Side-chain requirements for antibody recognition of an HPr surface

The site posed a problem of mixed chemistry. It combined helical faces with adjoining loops, and its nonpolar side chains lay among lysines and glutamates. A binder had to cover the hydrophobic surface while leaving the nearby charges either paired or exposed to water. The target was an HPr family phosphocarrier protein from Paenibacillaceae, and the binder an antibody Fv, with its heavy (HC) and light (LC) chains each numbered sequentially. All structures and binding outcomes described here were computed, and none was measured.

Target sequence: MATKKIVIRLSEDKTIAELGKILTGFNSEVMIKKNEGVHYKEANLKSILGLINLRLNNGDGVTIEGVGEEAEEAVEVVATFLGGTR

Starting Fv: VH: QVQLQQSGPELVRPGVSVKISCKGSGYTLVSKNVHWVKQSHAESLEWIGVIDLDNGNANYNQKFKDKATMTVDISSSTAYLELARLTSEDSAIYYCARNKRPLGALFYWGQGTLVTVSS VL: DIVMTQTPKFLLVSAGDKVTITCKASQSVSKDMTWYQQKPGQSPKLLIYYAPVRRAGVPDRFTGSGYGTDFTFTISTVQAEDLAVYFCQQDKSNPLTFGGGTKVEIK

The two are predicted to dock like this:
Amino acid sequence: MATKKIVIRLSEDKTIAELGKILTGFNSEVMIKKNEGVHYKEANLKSILGLINLRLNNGDGVTIEGVGEEAEEAVEVVATFLGGTR
Amino acid sequence: QVQLQQSGPELVRPGVSVKISCKGSGYTLVSKNVHWVKQSHAESLEWIGVIDLDNGNANYNQKFKDKATMTVDISSSTAYLELARLTSEDSAIYYCARNKRPLGALFYWGQGTLVTVSS
Amino acid sequence: DIVMTQTPKFLLVSAGDKVTITCKASQSVSKDMTWYQQKPGQSPKLLIYYAPVRRAGVPDRFTGSGYGTDFTFTISTVQAEDLAVYFCQQDKSNPLTFGGGTKVEIK
């Protein structure tokens, strides 16, 4: 299991929908979690409907969690896509 | 485990053609694209192009469009590179390589095929 | 075509030294920058992709950074087995293009 916390800073030329495509090359399942007080919301990054329901915006703090053989790489790619552009 | 096996070295005379092959195994998470790369010397890598193993669609570096022809045998998942009208400038190591879709980074490389054009 | 200007072309260093290699792209490649190591007699080996992402099994002493046109590859404490030629490569647009390579030798 790999985990990383980031603040979303998505560049102008990227969309959250592209995230699922990125993960098709990795042997892992990746979840994104957003705290909402006492509870949190989460979505599998391959689920476009789940991602929409999270309502992710720049400035949001999120936790990225991965499981599987390539989880560390997958989490790092997602983190770079969402918040590691600079 | 992804493995790319290329055909053996070629020693040829100027003016002829050579066709080299690349066959892979262990394909579970890689893209269907096969890339070809030329290495003329230790500090020179040049991308020749990419071909889709499922349908044979190819995209060539313009520099190589009159020199190189990429083909596939879909039933055996084998990619081929044919080099035409060879000159000494074509002497090089030729690699096949595979990316992980959608990334264009070349994660898997064949062992290389040495092509030597002797006069 | 996107031209990759890689510097330096040659480094002679001692074990334990820091190695820094740069690549400048003629136009923005965003995060689509990859670094390869090619040891003598071997095929290129991918070390780092998507700018800073280290491939599984690659030691922590290898790092990449950058965005857009300016990219840096670093070996924090070079070891004898790091003797190789290093290449950058952009995968933002076709044709894919490589830097001219950096030969690293250990004295």
């Amino acid at each position: 299991m790999a985990t990383k916390k980031i603040v979303i800073r998505l560049s102008e030329d990227k969309t959250i929908a592209e995230l699922g495509k990125i993960l098709t090359g990795f042997n892992s399942e990746v979840m994104i979690k957003k705290n909402e007080g006492v509870h949190y919301k989460e979505a599998n990054l391959k689920s476009i409907l789940g991602l929409i329901n999270l309502r992710l915006n720049n400035g949001d703090g999120v936790t990225i969690e991965g499981v599987g053989e390539e989880a560390e790489e997958a989490v790092e790619v997602v983190a770079t896509f969402l918040g590691g552009t600079r | 485990q992804v493995q790319l096996q290329q055909s053996g070295p070629e020693l040829v005379r100027p003016g002829v053609s050579v066709k080299i092959s690349c066959k892979g195994s262990g394909y579970t998470l890689v893209s269907k694209n096969v890339h070809w790369v030329k290495q003329s010397h230790a500090e020179s890598l040049e991308w020749i192009g990419v071909i889709d193993l499922d349908n044979g669609n190819a995209n060539y570096n313009q520099k190589f469009k009159d020199k190189a022809t990429m083909t596939v045998d879909i039933s055996s998942s084998t990619a081929y590179l044919e080099l035409a009208r060879l000159t000494s400038e074509d002497s090089a190591i030729y690699y096949c390589a595979r990316n992980k879709r959608p990334l264009g980074a070349l994660f898997y490389w064949g062992q290389g095929t040495l092509v030597t054009v002797s006069s | 075509d996107i031209v990759m200007t890689q510097t330096p072309k040659f480094l002679l260093v001692s074990a334990g030294d820091k190695v820094t290699i740069t690549c400048k792209a003629s136009q923005s490649v965003s995060k689509d920058m990859t670094w390869y190591q090619q040891k003598p007699g071997q095929s290129p080996k991918l070390l780092i992709y998507y700018a800073p992402v280290r491939r599984a099994g690659v030691p922590d002493r290898f790092t990449g950074s950058g965005y857009g046109t300016d990219f840096t590859f670093t070996i924090s404490t070079v070891q004898a087995e790091d003797l190789a030629v290093y290449f950058c490569q952009q995968d933002k647009s076709n044709p894919l293009t490589f830097g001219g390579g950096t030969k690293v030798e250990i004295k």

In the starting model, CDR-H3 lay across target residues Lys21 to Phe26, and HC Lys100 formed a salt bridge with target Glu70. CDR-L2 and the adjacent framework residue LC Tyr49 covered the target helix bearing Glu73, Val77 and Thr80. Each step was compared with the parent sequence, the best design up to that point.

The first step, HC Arg101Pro + LC Ala51Thr, was predicted to be beneficial and was carried forward. HC Arg101 had grazed target Lys21, Thr24 and Gly25, whereas proline grazed only Lys21, and LC position 51 made no steady contact in either form. HC Leu103 gained packing against target Ile22, which suggested an indirect effect on loop shape, although neither substitution could be credited alone.

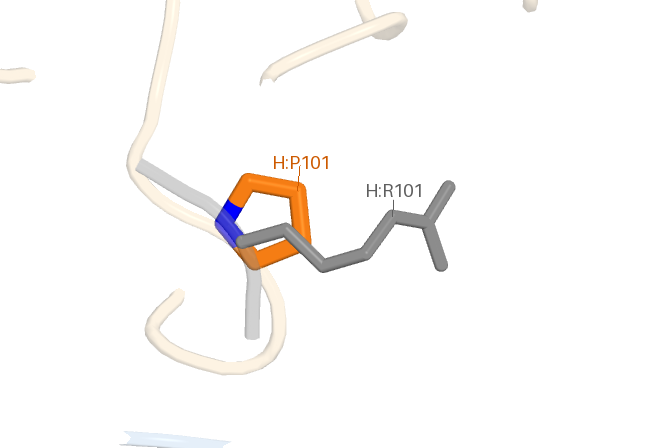
HC Arg101Pro, with the old side chain gray and the new one orange; target residues, blue in these close-ups, are too distant to appear. In every panel, a dashed line is a polar contact in that particular model; the discussion ignores those that don't recur across predictions.

LC Ser30Asn + Arg54Lys left the modelled interaction essentially unchanged, and the parent was kept. A marginal contact with target Lys14 disappeared at LC position 30, while lysine at LC 54 brushed target Glu73 just as arginine had.

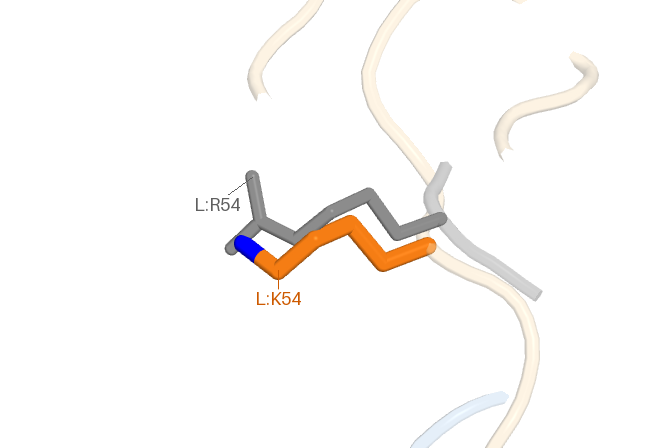
LC Arg54Lys, with no target residue near enough to be drawn.

HC Lys100Leu + LC Pro52Gln was predicted to be strongly deleterious. The variant could not be placed confidently on the target, so only the parent's contacts were informative. HC Lys100 had paired with target Glu70 and hydrogen-bonded to the Gly25 backbone, neither of which a leucine side chain can do. LC Pro52 had packed against target Thr80, so its replacement may also have contributed.

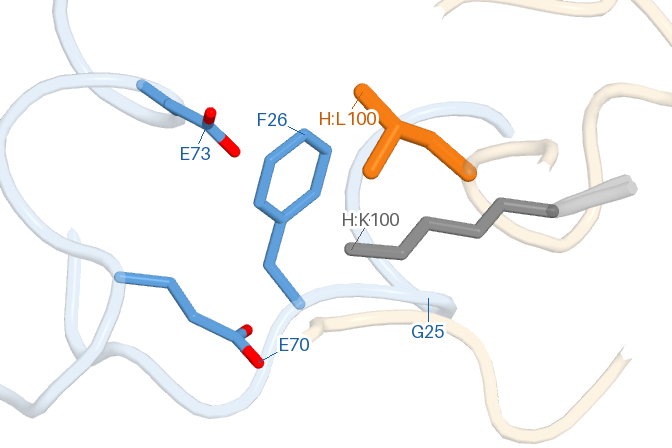
HC Lys100Leu beside target Gly25, Phe26, Glu70 and Glu73.

With HC Lys100Tyr + LC Tyr49Lys, the modelled interaction became weaker, and the binding mode was again uncertain. The charge facing target Glu70 was removed, as was the LC Tyr49 ring, which had rested on target Phe26 and Glu73 and hydrogen-bonded to the latter. A lysine might pair with Glu73 but would probably cover Phe26 poorly.

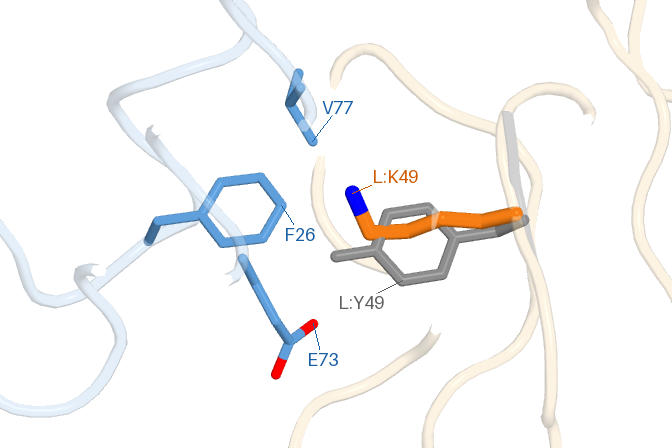
LC Tyr49Lys laid onto the parent's pose, with target Phe26, Glu73 and Val77.

HC Pro101Arg + LC Met33Phe was predicted to be neutral and was not adopted. Arginine recovered its glancing contacts, HC Leu103 lost its packing on target Ile22, and LC position 33 stayed out of the interface. This near-reversal cautioned against attributing the first step's gain to proline alone.

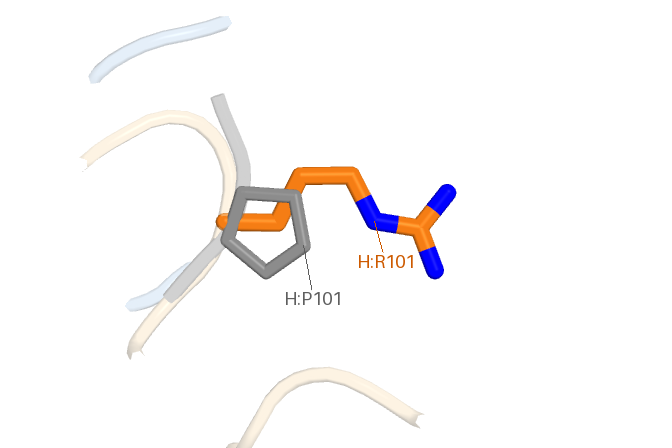
HC Pro101Arg, with no target residue within drawing distance.

LC Tyr49Trp + Arg55His was expected to reduce affinity, and no reliable pose emerged. Tryptophan is aromatic but larger than tyrosine and lacks the hydroxyl suited to target Glu73. LC Arg55 had only skimmed that glutamate, although losing its charge may also have mattered.

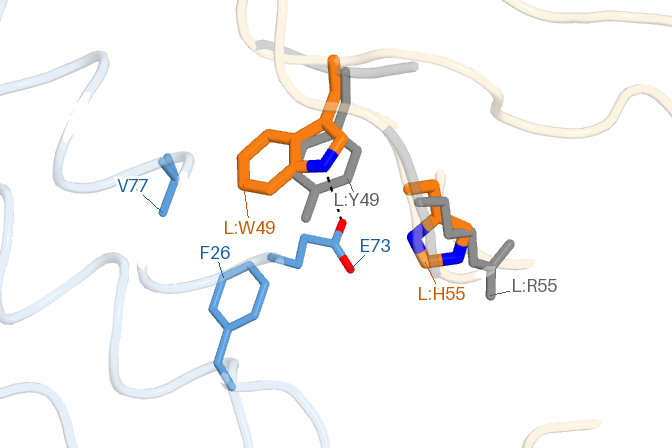
LC Tyr49Trp + Arg55His near target Phe26, Glu73 and Val77.

HC Asn33Asp + Lys100Arg also weakened the modelled interaction. Arginine kept the salt bridge with target Glu70 but lost the hydrogen bond to the Gly25 backbone, and HC Leu103 no longer packed on target Ile22. HC position 33 made no steady contact before or after. Lysine's geometry therefore seemed to matter alongside its charge, though an effect of the new aspartate could not be excluded.

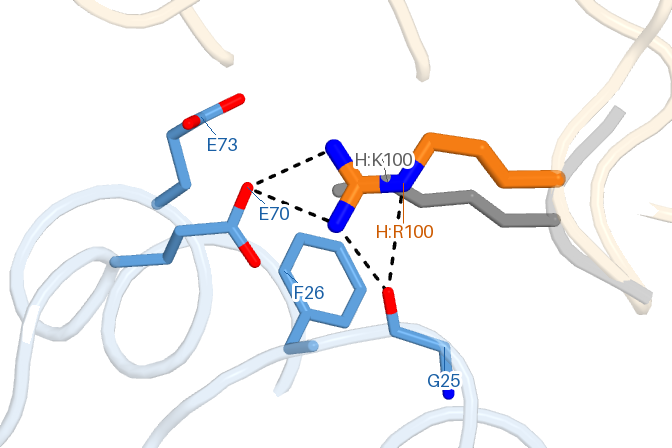
HC Lys100Arg with target Gly25, Phe26, Glu70 and Glu73.

For HC Tyr27Phe + Leu103His, no appreciable change in affinity was predicted, and the parent stood. Histidine still packed on target Phe26 and exchanged packing on Ile22 for a hydrogen bond to its backbone, while HC Pro101 gained a backbone hydrogen bond with target Gly25. HC position 27 remained out of contact. A polar ring could apparently stand in for leucine here.

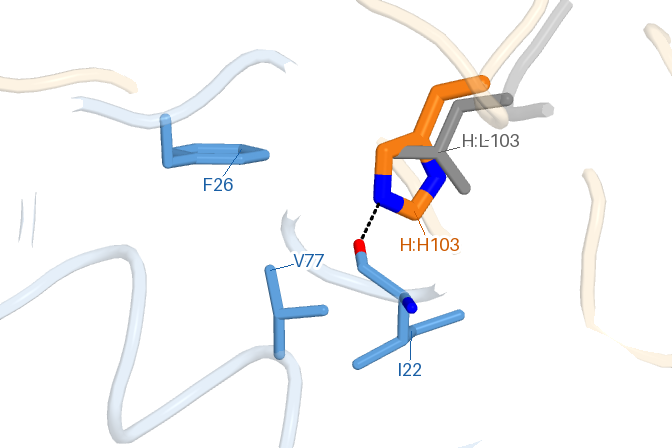
HC Leu103His beside target Ile22, Phe26 and Val77.

LC Ser30Ile + Lys31Ile was likewise predicted to be neutral and was set aside. LC Lys31 had hydrogen-bonded to the backbone of target Thr80 and Gly84; isoleucine instead packed on Lys14 and Thr80, and LC Ile30 reached target Glu12 and Asp13. Salt bridges also appeared from LC Asp32 to target Lys14 and from LC Lys92 to target Asp13. These gains may merely have offset the lost hydrogen bonds.

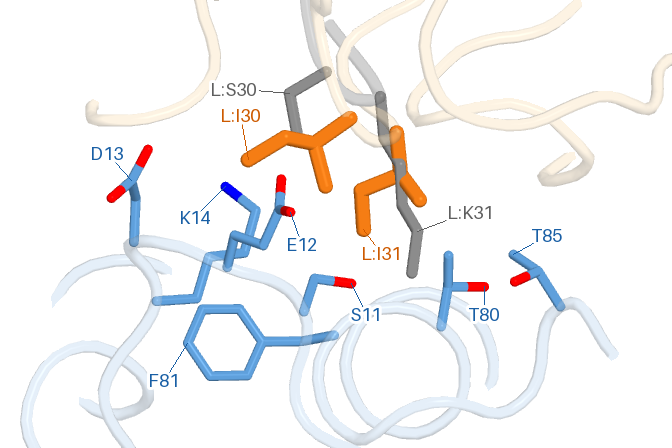
LC Ser30Ile + Lys31Ile with target Ser11 to Lys14, Thr80, Phe81 and Thr85.

HC Leu103Ile + LC Val53Trp made the modelled interaction much weaker, with no dependable pose. LC Val53 had fitted against target Glu76 and Val77, where tryptophan may have been too bulky. Branching nearer the backbone at HC 103 could equally have disturbed the fit to target Ile22 and Phe26.

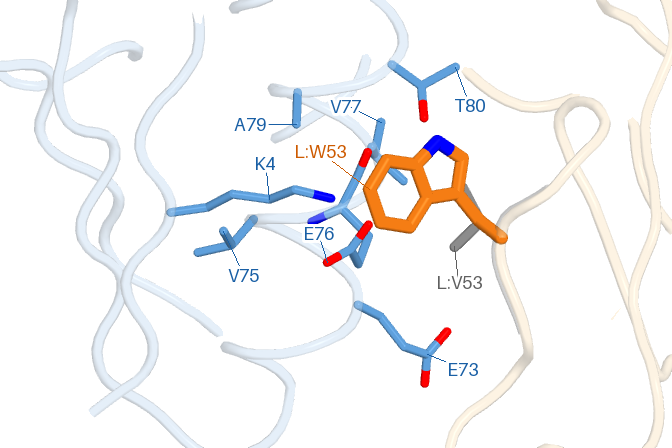
LC Val53Trp laid onto the parent's pose, near target Lys4, Glu73, Glu76, Val77 and Thr80.

A large loss of affinity was also expected for HC Leu103Ala + LC Tyr50Arg, whose placement was uncertain. Alanine was probably too short to cover target Ile22 and Phe26, and arginine put a charge where LC Tyr50 had lain on target Val77, Thr80 and Phe81. Either could have undermined the hydrophobic centre of the interface.

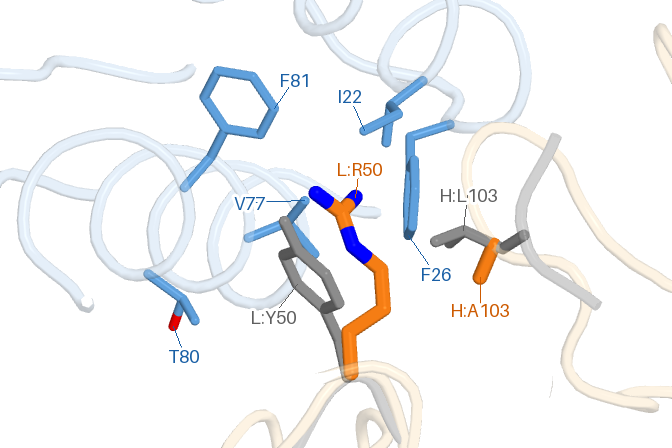
HC Leu103Ala + LC Tyr50Arg laid onto the parent's pose, with target Ile22, Phe26, Val77, Thr80 and Phe81.

HC Leu29Phe + Pro102Gly was expected to enhance affinity, and the variant became the parent sequence. HC Leu29 had packed only on target Asn27, whereas phenylalanine spread across Gly25, Phe26 and Asn27. Glycine gave up most of proline's contact with target Lys21 and Ile22, but HC Pro101 now packed on target Gly25. Broader coverage by the ring and a more accommodating CDR-H3 were both plausible causes.

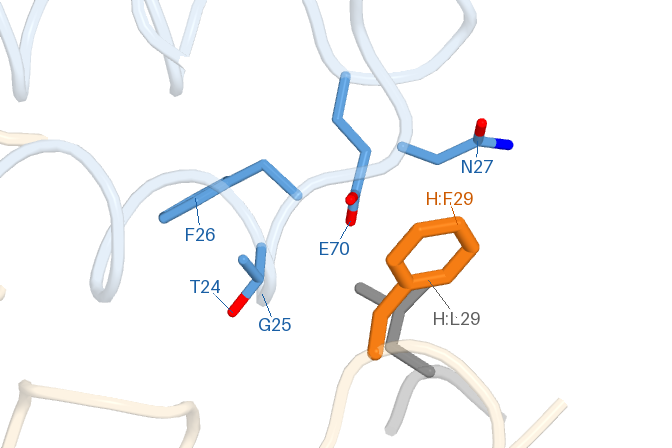
HC Leu29Phe beside target Thr24 to Asn27 and Glu70.

HC Leu103Ile + LC Tyr49Lys was predicted to be severely deleterious and gave no trustworthy complex. Both original side chains had packed on target Phe26, so its cover was probably disturbed from either side. Each substitution had already appeared in a variant predicted to bind more weakly, though never alone.

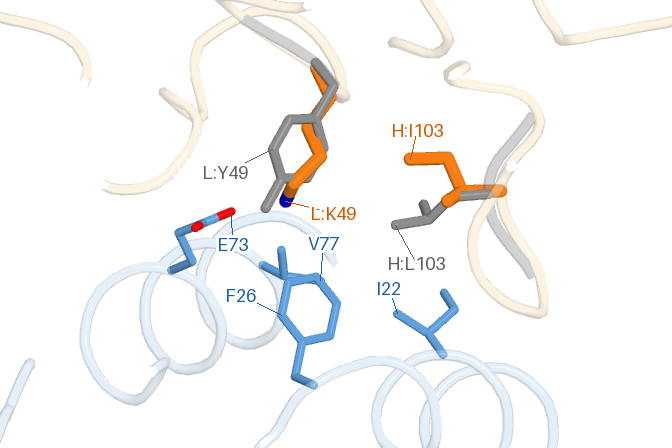
HC Leu103Ile + LC Tyr49Lys laid onto the parent's pose, with target Ile22, Phe26, Glu73 and Val77.

The modelled interaction became far weaker with LC Arg54Leu + Arg55Leu. The arginines had made only slight contact with target Glu73, yet the binder shifted without them. LC Leu54 reached target Thr80 and HC Thr28 hydrogen-bonded to target Glu70, but HC Leu103 lost its packing on target Ile22 and Phe26. The positive charges may have helped orient CDR-L2 over this acidic helix.

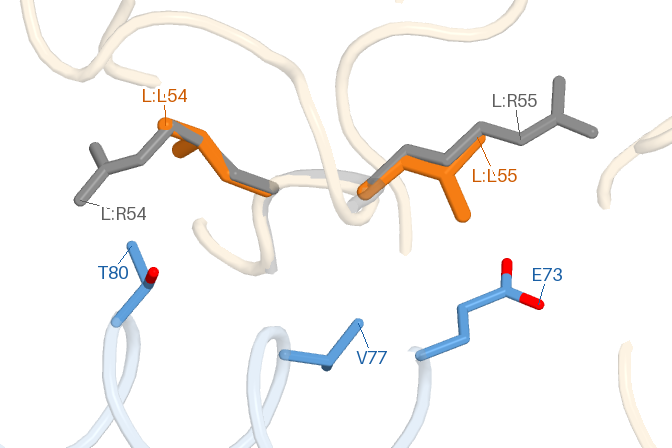
LC Arg54Leu + Arg55Leu, with the parent laid onto the new pose, near target Glu73, Val77 and Thr80.

HC Pro101Lys + LC Thr51Leu was expected to reduce affinity sharply. Lysine packed on target Thr24 in place of Gly25, leucine grazed target Thr80, and LC Lys31 lost its hydrogen bond to the Thr80 backbone. These modest changes did not explain the size of the effect, particularly as arginine had earlier been tolerated at HC 101.

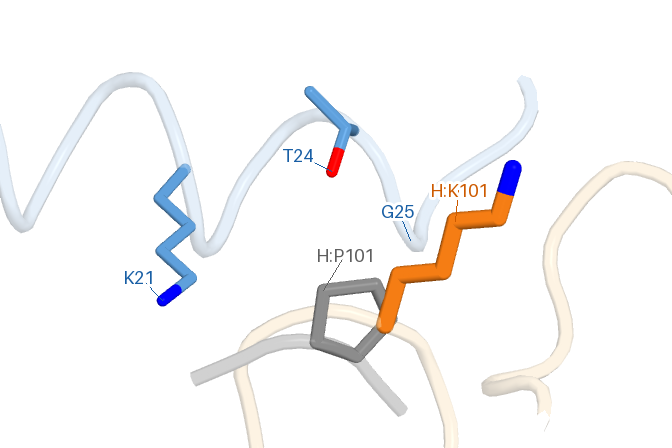
HC Pro101Lys with target Lys21, Thr24 and Gly25.

LC Lys31Asn + Asp32Tyr strengthened the modelled interaction and was carried forward. Asparagine gave up lysine's contacts with target Gly84 and Thr85 and its backbone hydrogen bonds, but kept packing on Thr80 and hydrogen-bonded to Lys14. LC Asp32 had made no steady contact, whereas tyrosine hydrogen-bonded to target Glu18. Neutral polar groups may have suited this edge because they could engage both charges without repelling either.

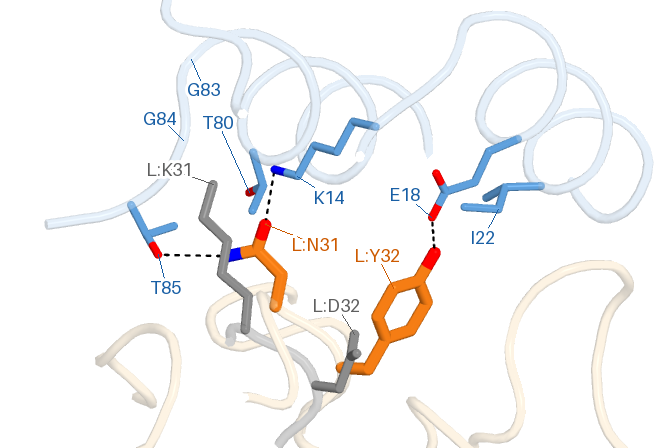
LC Lys31Asn + Asp32Tyr near target Lys14, Glu18, Ile22, Thr80 and Gly83 to Thr85.

HC Phe29Tyr + Lys100Pro was predicted to be highly deleterious. Proline retained none of lysine's contacts with target Gly25, Phe26 and Glu70. Tyrosine gained a hydrogen bond to target Asn27 but lost contact with Phe26, as did HC Leu103. A new salt bridge between LC Arg55 and target Glu73 apparently could not compensate.

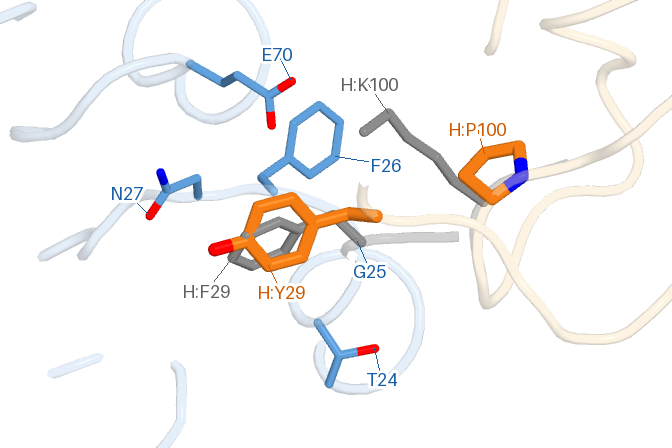
HC Phe29Tyr + Lys100Pro beside target Thr24 to Asn27 and Glu70.

The best design overall combined HC Leu29Phe + Arg101Pro + Pro102Gly with LC Lys31Asn + Asp32Tyr + Ala51Thr. It was predicted to bind far more strongly than the starting Fv, through a confidently modelled interface.

Final Fv: VH: QVQLQQSGPELVRPGVSVKISCKGSGYTFVSKNVHWVKQSHAESLEWIGVIDLDNGNANYNQKFKDKATMTVDISSSTAYLELARLTSEDSAIYYCARNKPGLGALFYWGQGTLVTVSS VL: DIVMTQTPKFLLVSAGDKVTITCKASQSVSNYMTWYQQKPGQSPKLLIYYTPVRRAGVPDRFTGSGYGTDFTFTISTVQAEDLAVYFCQQDKSNPLTFGGGTKVEIK

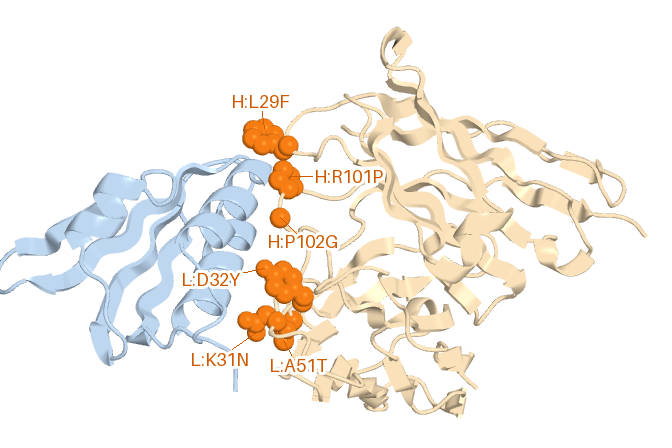
The whole final complex, with the target pale blue, the binder pale orange and side chains that differ from the start as orange spheres.

Because substitutions came in pairs, the preferences of individual positions remained inferences. The predictions favored close cover of target Phe26 by phenylalanine at HC 29, leucine (or histidine) at HC 103 and tyrosine at LC 49, whose hydroxyl could also serve target Glu73. They favored lysine at HC 100, linking target Glu70 and the Gly25 backbone; every variant that replaced it was predicted to bind more weakly. Along the target helix from Glu73 to Phe81, they favored tyrosine at LC 50, compact residues at LC 52 and 53, and positive charge at LC 54 and 55. Near target Lys14 and Glu18, they favored neutral hydrogen-bonding side chains at LC 31 and 32. They argued against charged replacements for LC Tyr49 and Tyr50, tryptophan at LC 49 or 53, alanine or isoleucine at HC 103, and peripheral contacts gained at the cost of packing on target Phe26.